# Reshaping a nanobody against a type VI secretion protein

The target was a type VI secretion protein, or possibly one domain of it, from the Erythrobacter/Porphyrobacter group.

Target: MPADALTRTMIDAAGLDHPAIFGKLPGHGDFISRGLSGDLRSVIDHWLSDWLAAARADRAETFESDYEVAAPWLFEGANVTAVLLPSMDAVGRRFPLLVLTAPDRMTQSVYDAMVEALLEGTSADDLRGALAALAASAPQSGRKPRWFLPDGAEQLLPMPDSVGSWPSVEGCFV

Starting nanobody: QVQLQESGGGLVQPGGSLRLSCAASGTDFDINRWGWYRQAPGKERELVASILNFIIIKYAESVEGRFTISRDNVKNTLYLQMNSLKPEDTAMYYCRDKDTKSWGQGTQVTVSS

Predicted complex (target, then binder):
Amino acid sequence: MPADALTRTMIDAAGLDHPAIFGKLPGHGDFISRGLSGDLRSVIDHWLSDWLAAARADRAETFESDYEVAAPWLFEGANVTAVLLPSMDAVGRRFPLLVLTAPDRMTQSVYDAMVEALLEGTSADDLRGALAALAASAPQSGRKPRWFLPDGAEQLLPMPDSVGSWPSVEGCFV
Amino acid sequence: QVQLQESGGGLVQPGGSLRLSCAASGTDFDINRWGWYRQAPGKERELVASILNFIIIKYAESVEGRFTISRDNVKNTLYLQMNSLKPEDTAMYYCRDKDTKSWGQGTQVTVSS
């Protein structure tokens, strides 16, 4: 099968009519995935696994404490709003939680919904519902898409766009 | 068996401070989600603060900026530092393990001149 056809299928399936979620939530005992094609899910899985591995290697003696205080990474792109949050599953295995939404959503609103889900142990489906209900806002014009931290936050974990496949994942939303 | 023991309550003047502790045993302290709740006379029990790790924290609007939730994973102890106390903070304060849905016995906080 031609790689171009599979790539186009991944891009189409990553459409922004519903929020997408990948990673771990405290309310689930294993990985969760919603709103992602199998191919895009696989790319995101490998990218986030590489991100976590890089964090462990970079912070070998302090990873546990650094992860416990890690700030979220925020992304305001032309085609997607994303938030990457350090998380864990129901048995405490560390893995981040990634949310992808329409570009007209504020990263703070997405982050607040994710925090509520982590603290209340809500399901992935209920989190998707909350994300789908967020109010749209006009995206800021003229900004280059990039990962950034909340104002005043300090981050001890690697920047996502310096690790793994984020450029490939971002390309699926152009 | 999950056991949650609160302490640190008492009588304090307005503007004063108290630090509540909740010693936990029989539970996965490091993994579980934790909260402090309170119940004033004639009112429903309300969430005061909730914590998953050292960063994922939420406070009730009425206490934000005055109260701080924290945890010590070595001592398996949850804390609530209460500063700038007001008479409306008077309540029985409860520790909760949100994953096991367990409650402590409560510790009374009374803010009065």
């Amino acid at each position: 099968m031609p790689a171009d056809a599979l790539t186009r299928t991944m891009i189409d399936a990553a459409g922004l009519d519903h929020p997408a979620i990948f990673g771990k939530l405290p309310g689930h005992g294993d990985f969760i995935s919603r709103g992602l094609s199998g191919d895009l899910r696989s790319v995101i899985d490998h990218w986030l696994s590489d991100w976590l591995a890089a964090a462990r290697a970079d912070r070998a003696e302090t990873f546990e404490s650094d992860y416990e205080v890690a700030a979220p990474w925020l992304f305001e792109g032309a085609n997607v709003t994303a938030v990457l949050l350090p998380s864990m599953d129901a048995v405490g295995r560390r893995f981040p939680l990634l949310v992808l939404t329409a570009p007209d959503r504020m990263t703070q609103s997405v982050y607040d919904a994710m925090v509520e889900a982590l603290l209340e142990g809500t399901s992935a489906d209920d989190l998707r519902g909350a994300l789908a209900a967020l109010a749209a806002s006009a995206p800021q014009s003229g900004r280059k898409p990039r990962w950034f931290l909340p104002d005043g936050a300090e981050q001890l974990l690697p920047m996502p766009d310096s690790v793994g496949s984020w450029p490939s994942v971002e390309g699926c939303f152009v | 068996q999950v056991q949650l023991q609160e302490s640190g309550g008492g009588l304090v003047q307005p503007g004063g401070s108290l630090r509540l502790s909740c010693a936990a045993s029989g539970t996965d302290f490091d993994i579980n989600r934790w909260g402090w709740y309170r119940q004033a006379p004639g009112k429903e029990r309300e969430l005061v603060a909730s914590i998953l790790n050292f960063i994922i924290i939420k406070y009730a609007e009425s206490v934000e900026g005055r109260f701080t939730i924290s945890r010590d994973n070595v001592k398996n102890t949850l804390y609530l530092q209460m500063n700038s106390l007001k008479p409306e903070d008077t309540a029985m304060y409860y520790c909760r393990d949100k994953d096991t849905k367990s409650w402590g016995q409560g510790t009374q906080v009374t803010v009065s001149s």

The site centred on a target helix bearing greasy V115, L118 and L119 alongside acidic E116 and E120. It extended to E68 and V69 on another helical stretch and to neighbouring strands and loops. The nanobody met it mostly with CDR2, helped by CDR1 and CDR3.

All structures and binding outcomes here were computed, not measured. Numbering runs sequentially along each chain, without an antibody scheme. Replacements are always in the binder, and each variant was compared with its parent, the best design up to that point.

## N53F + I55G + I57T

In CDR2, I55 rested against target V69, while N53 and I57 only grazed target E68 and L119, respectively. With these replacements, the binder's predicted hold loosened. No reliable pose emerged. Glycine removes the side chain that met V69 and makes a loop floppier, though any of the changes could have been responsible.

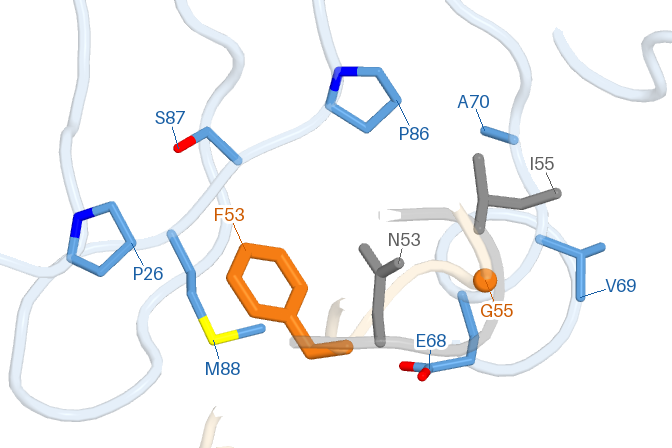
N53F and I55G near target E68, V69 and M88, with old side chains in gray, new ones in orange and target residues in blue. The close-ups each come from a single predicted structure, whose polar contacts are dashed; the text follows the consensus of the predictions, so the two can differ.

## R33Q

R33 in CDR1 hydrogen-bonded to the backbone of target L119 and E120 and lay against L119. Next to the parent, this variant was predicted to bind far worse, and it could not be placed with confidence. Glutamine is shorter and neutral, so it probably could not match arginine's reach or its attraction to backbone carbonyls.

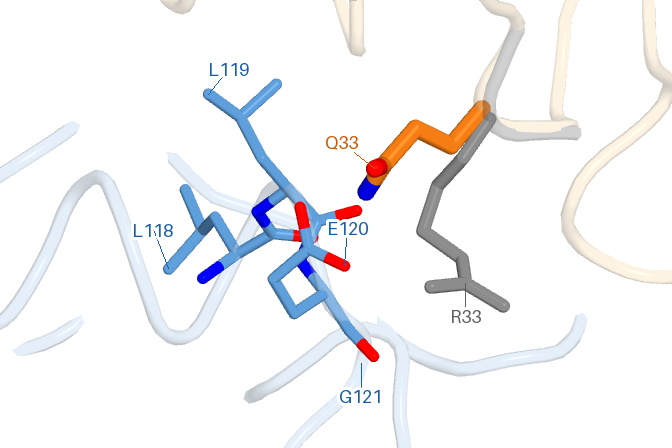
R33Q, laid onto the parent's pose, beside target L119, E120 and G121.

## S50A + I51D + F54S

Binder S50 touched target L119, which I51 only brushed. F54 lay against target E68 and V69 and shared a backbone-to-backbone hydrogen bond with E68. The variant's affinity was estimated to be lower than the parent's, and its pose was uncertain. Position 51 usually faces into a nanobody's fold, where a charge would be costly, but I51D was not tested alone.

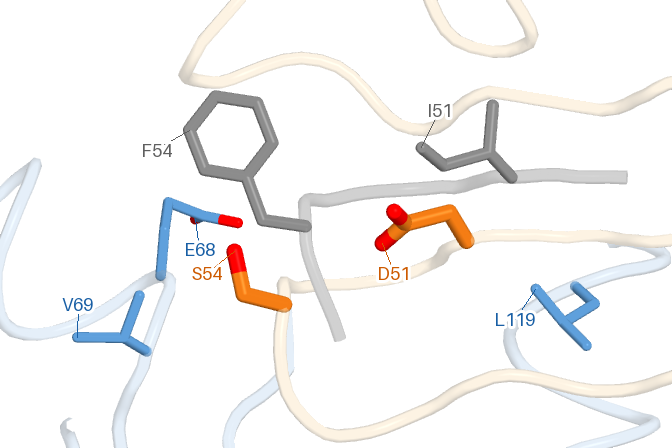
F54S and I51D with target E68, V69 and L119.

## R33Q + L52Y + F54V

These replaced the arginine bonded to the target backbone, the leucine against target L118 and the ring over target E68 and V69. The modelled hold weakened sharply, leaving no dependable pose. R33Q had already done as much alone, so little could be learned about the other two.

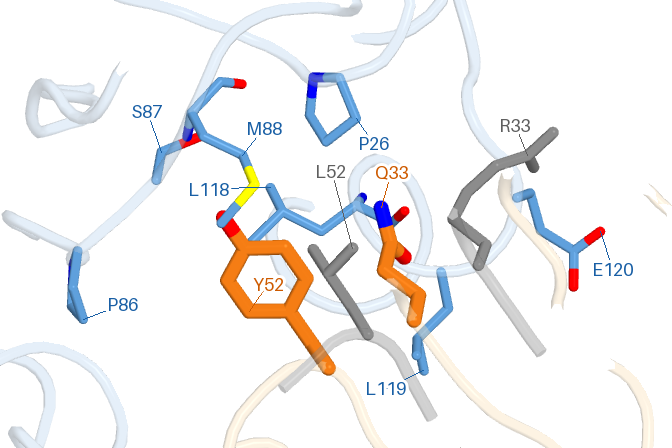
L52Y and R33Q near target M88, L118, L119 and E120.

## R33L + L52I + I55S

R33, L52 and I55 had contacted target L119, L118 and V69, respectively. The variant was predicted to bind much worse than the parent, and no convincing complex formed. Leucine cannot make arginine's side-chain hydrogen bonds, a plausible cause, although the CDR2 changes may have contributed.

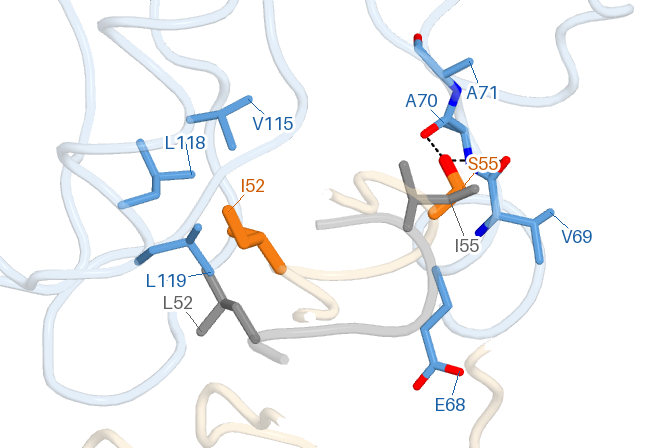
I55S and L52I near target V69, L118 and L119.

## F54M + I56R + K58R

Besides F54, this changed I56, which nestled among target L85, V115, L118 and L119, and K58, which formed a salt bridge with target E116. Estimated affinity fell below the parent's, and the binder's placement was unresolved. Putting a charge into the greasy patch around position 56 seemed the likeliest problem.

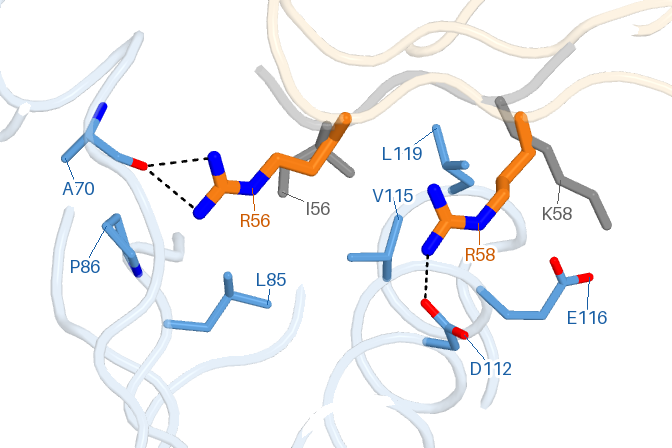
I56R and K58R near target L85, V115, E116 and L119.

## N53D + F54A + I56V

N53 had skimmed target E68, F54 had covered E68 and V69, and I56 had filled the greasy patch. With these replacements the predicted hold tightened, and the variant became the parent.

D53 formed a salt bridge with target R94 and touched target M88 and E68, despite sharing E68's charge. Binder L52 also reached M88. A54 kept the backbone bond to E68, while V56 lost target L85 but kept the helix contacts. The new salt bridge may have outweighed the trimmed side chains, though it was not isolated.

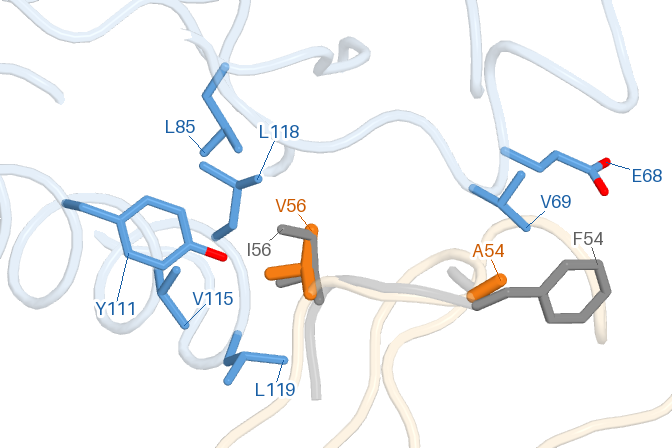
I56V and F54A with target E68, V69, V115, L118 and L119.

## V56I

Binder V56 sat against target V115, L118 and L119. With isoleucine restored, the variant was predicted to bind better than the parent, and it took over that role. I56 touched the same residues, so the contacts alone did not explain the gain. Its extra carbon may have filled the patch more snugly.

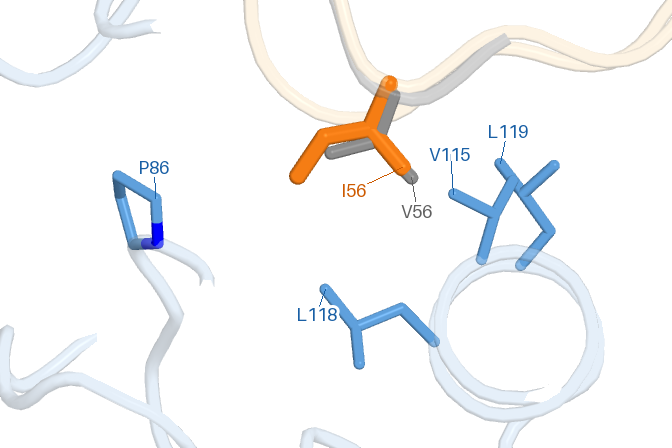
V56I with target V115, L118 and L119.

## I31G + I51W + K98F

I31 in CDR1 covered target V91 and G92, and I51 lay at the fringe of target L119. K98 in CDR3 hydrogen-bonded to the L119 backbone and paired with target E120. Affinity was estimated to be far below the parent's, with no trustworthy pose. Phenylalanine can make neither of lysine's polar interactions and glycine offers no side chain, so there were several possible causes.

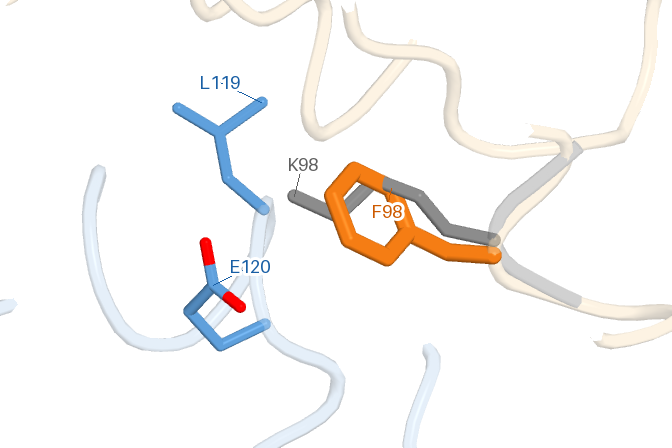
K98F, laid onto the parent's pose, beside target L119 and E120.

## I51F + I55M + I57W

Binder I55 leaned on target V69 and A70, whereas I51 and I57 made only glancing contact with the main helix. The predicted hold loosened greatly, and no pose was well supported. Bulky rings at 51 and 57 may have distorted CDR2, though I55M could not be ruled out.

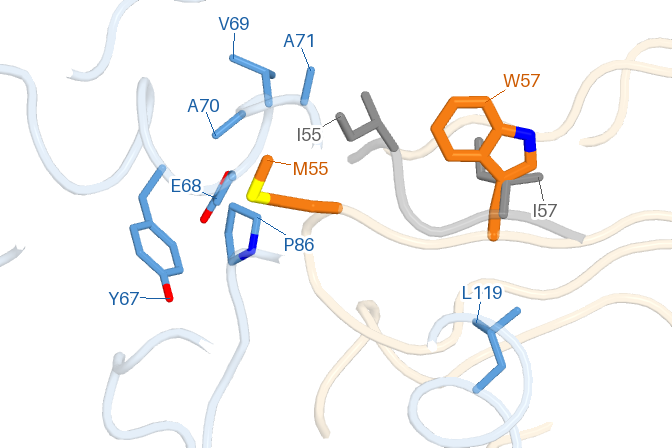
I55M and I57W, laid onto the parent's pose, near target V69, A70 and L119.

## A54F + I55R + D99S

A54 touched target E68 and held the backbone bond to it, I55 met target V69 and A70, and D99 in CDR3 had no lasting target contact. Next to the parent, the variant was predicted to bind better, and all three replacements were carried forward.

F54 kept the bond and added contact with V69. R55 hydrogen-bonded to the V69 backbone and lay along target A70 and A71, and binder R33 now touched target G121. S99 remained off the interface. Better coverage of the target's 68–71 stretch was a likely reason, but the credit could not be divided.

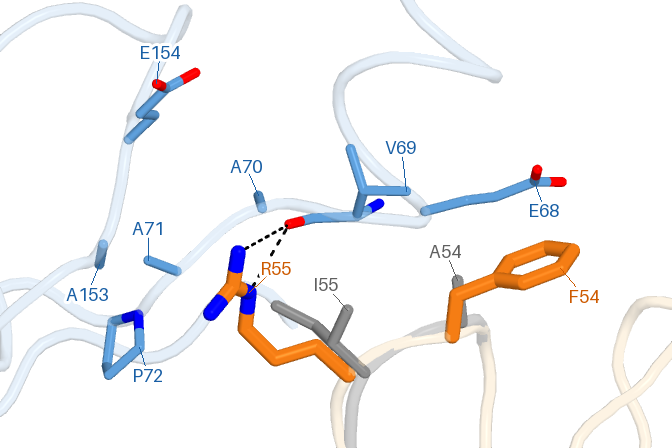
I55R and A54F with target E68, V69, A70 and A71.

## L52V + I56F + I57V

L52 lay between target M88 and L118, I56 sat against target V115, L118 and L119, and I57 brushed the same helix. The variant's estimated affinity was much lower than the parent's.

V52 traded M88 for L119, while F56 left L119 and reached target L85 and P86. Binder S50 lost its L119 contact, and F54 lost its backbone bond to target E68. A smaller side chain beside a larger one may have shifted CDR2 out of register.

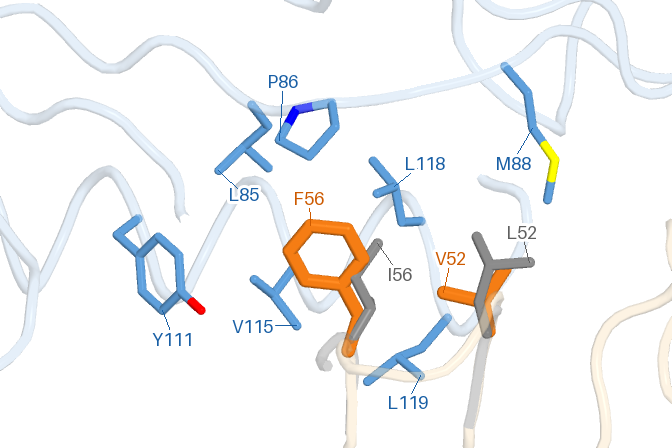
I56F and L52V among target L85, P86, M88, V115 and L118.

## L52N

Here only the leucine between target M88 and L118 changed. The modelled hold slackened dramatically, and the complex had no reliable arrangement. Asparagine is close to leucine in size, which suggested that its polar amide suited these greasy neighbours poorly.

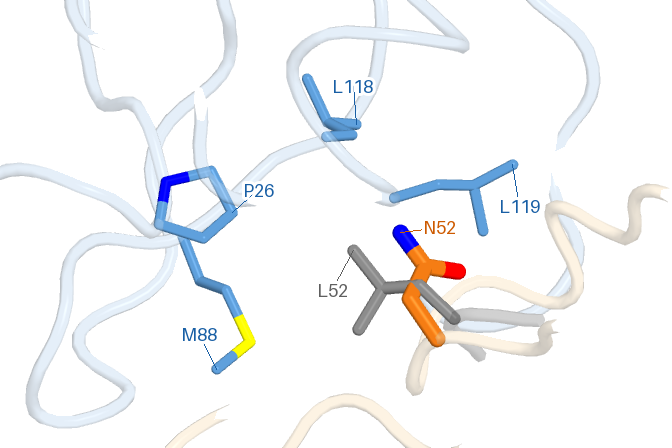
L52N near target M88, L118 and L119.

## L52Y

The same leucine, flanked by target M88 and L118, became tyrosine. This variant was predicted to bind far worse than the parent. Y52 kept both contacts and added target P26, but binder R55 lost target A71, and binder K58 shifted its nonpolar contact from target E116 to L119. The ring probably took up too much room and nudged its neighbours.

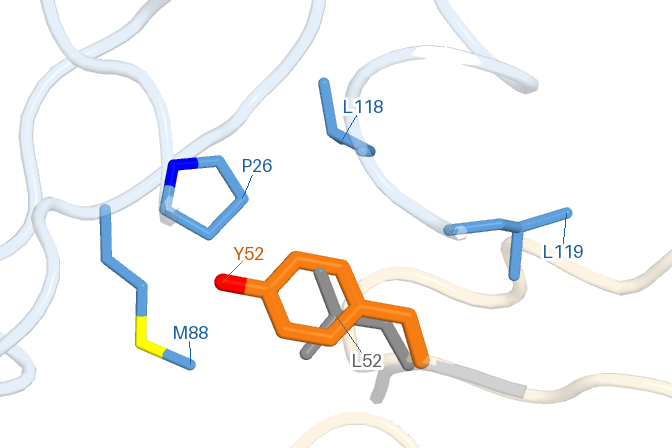
L52Y with target P26, M88 and L118.

## I31E

Binder I31 covered target V91 and G92. With glutamate there, affinity was estimated to be far lower than the parent's. E31 only grazed V91, and binder K58 lost some contact with target E116. A carboxylate, which prefers water, was probably a poor cover for this nonpolar spot.

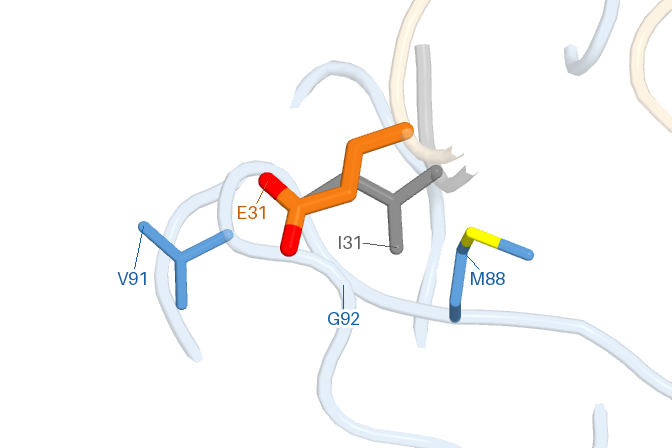
I31E near target M88, V91 and G92.

## L52S

Serine replaced the leucine that spanned target M88 and L118. The binder's predicted hold became much looser. S52 reached neither residue and only skimmed target L119. Binder I31 and D53 picked up M88, while S50 lost L119. Serine was probably too small and polar for the space, and together with asparagine and tyrosine it suggested that both size and greasiness mattered here.

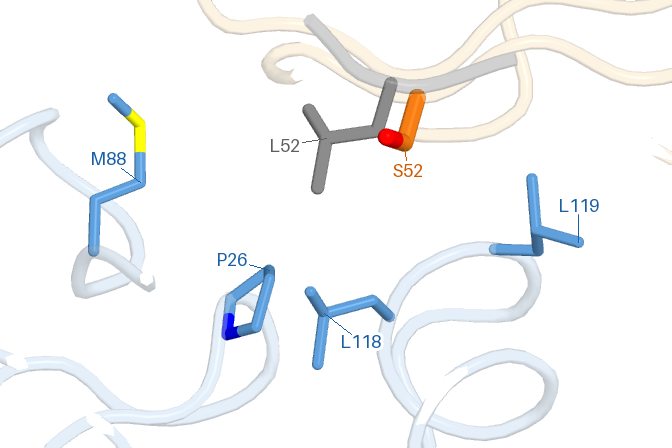
L52S near target M88, L118 and L119.

## I51T + F54L + I56G

I51 was peripheral, F54 lay over target E68 and V69, and I56 rested on target V115, L118 and L119. The variant was predicted to bind far worse than the parent and had no credible pose. Even valine had trailed isoleucine at 56, so removing that side chain entirely was a likely contributor.

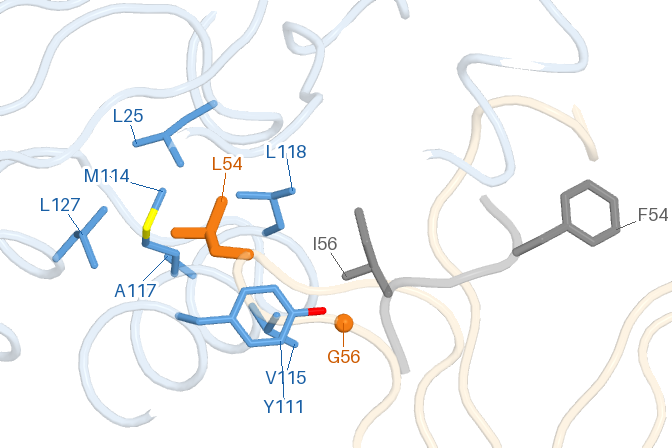
F54L and I56G, laid onto the parent's pose, with target Y111, V115 and L118.

## R33K + S50M + F54N

R33 bonded to the backbone of target L119 and E120, S50 sat against L119, and F54 covered target E68 and V69. Estimated affinity dropped far below the parent's, and the pose was left undetermined. Lysine keeps the charge but lacks arginine's forked hydrogen-bonding tip, and methionine may have crowded L119. No replacement was tested separately.

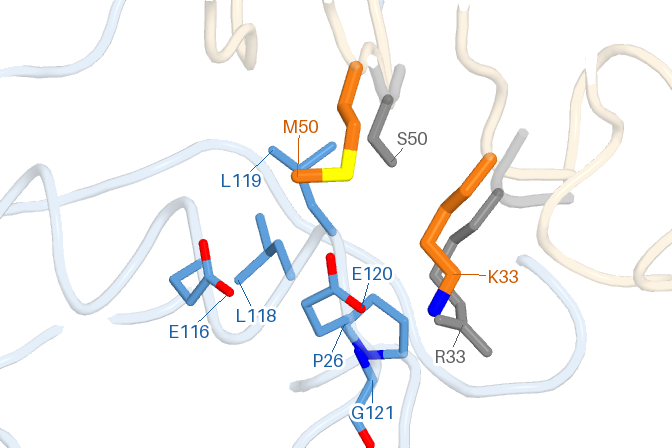
R33K and S50M near target L118, L119 and E120.

## The resulting design

The best design came from A54F + I55R + D99S and differed from the start by N53D + I55R + D99S. It was predicted to bind far better than the starting nanobody, with a confidently modelled interface.

Final sequence: QVQLQESGGGLVQPGGSLRLSCAASGTDFDINRWGWYRQAPGKERELVASILDFRIIKYAESVEGRFTISRDNVKNTLYLQMNSLKPEDTAMYYCRDKSTKSWGQGTQVTVSS

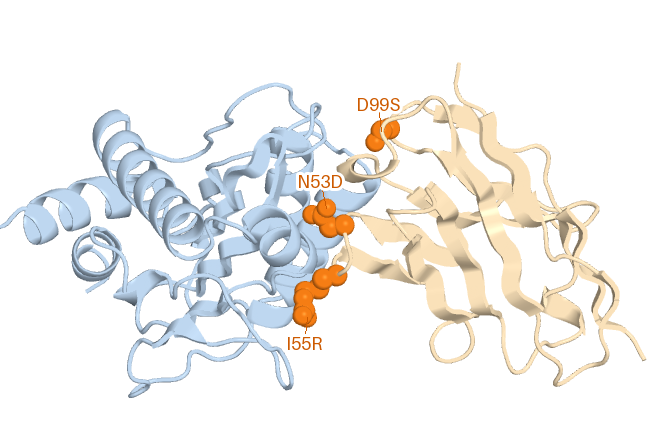
The whole final complex, with the target in pale blue, the binder in pale orange and side chains that differ from the start as orange spheres.

## What this target wants

The predictions favored a closely fitted aliphatic core: leucine at binder position 52 between target M88 and L118, isoleucine at 56 against target V115, L118 and L119, and isoleucine at 31 over target V91 and G92.

Around that core, they favored arginine at 33 for the backbone of target L119 and E120. The best design also kept a small serine at 50 beside L119, and lysines at 58 and 98 paired with target E116 and E120. Aspartate at 53, facing target R94, and arginine at 55, bonded to the V69 backbone, arrived in improved variants but were never tested alone. Position 54 supplied a backbone bond to target E68 with either alanine or phenylalanine, the latter being retained.

The clearest things to avoid were polar or bulky side chains at 52, an acid at 31 and glutamine at 33. Glycine, arginine or phenylalanine at 56, and any change at 51 or 57, were also disfavored, though only in combination with other replacements.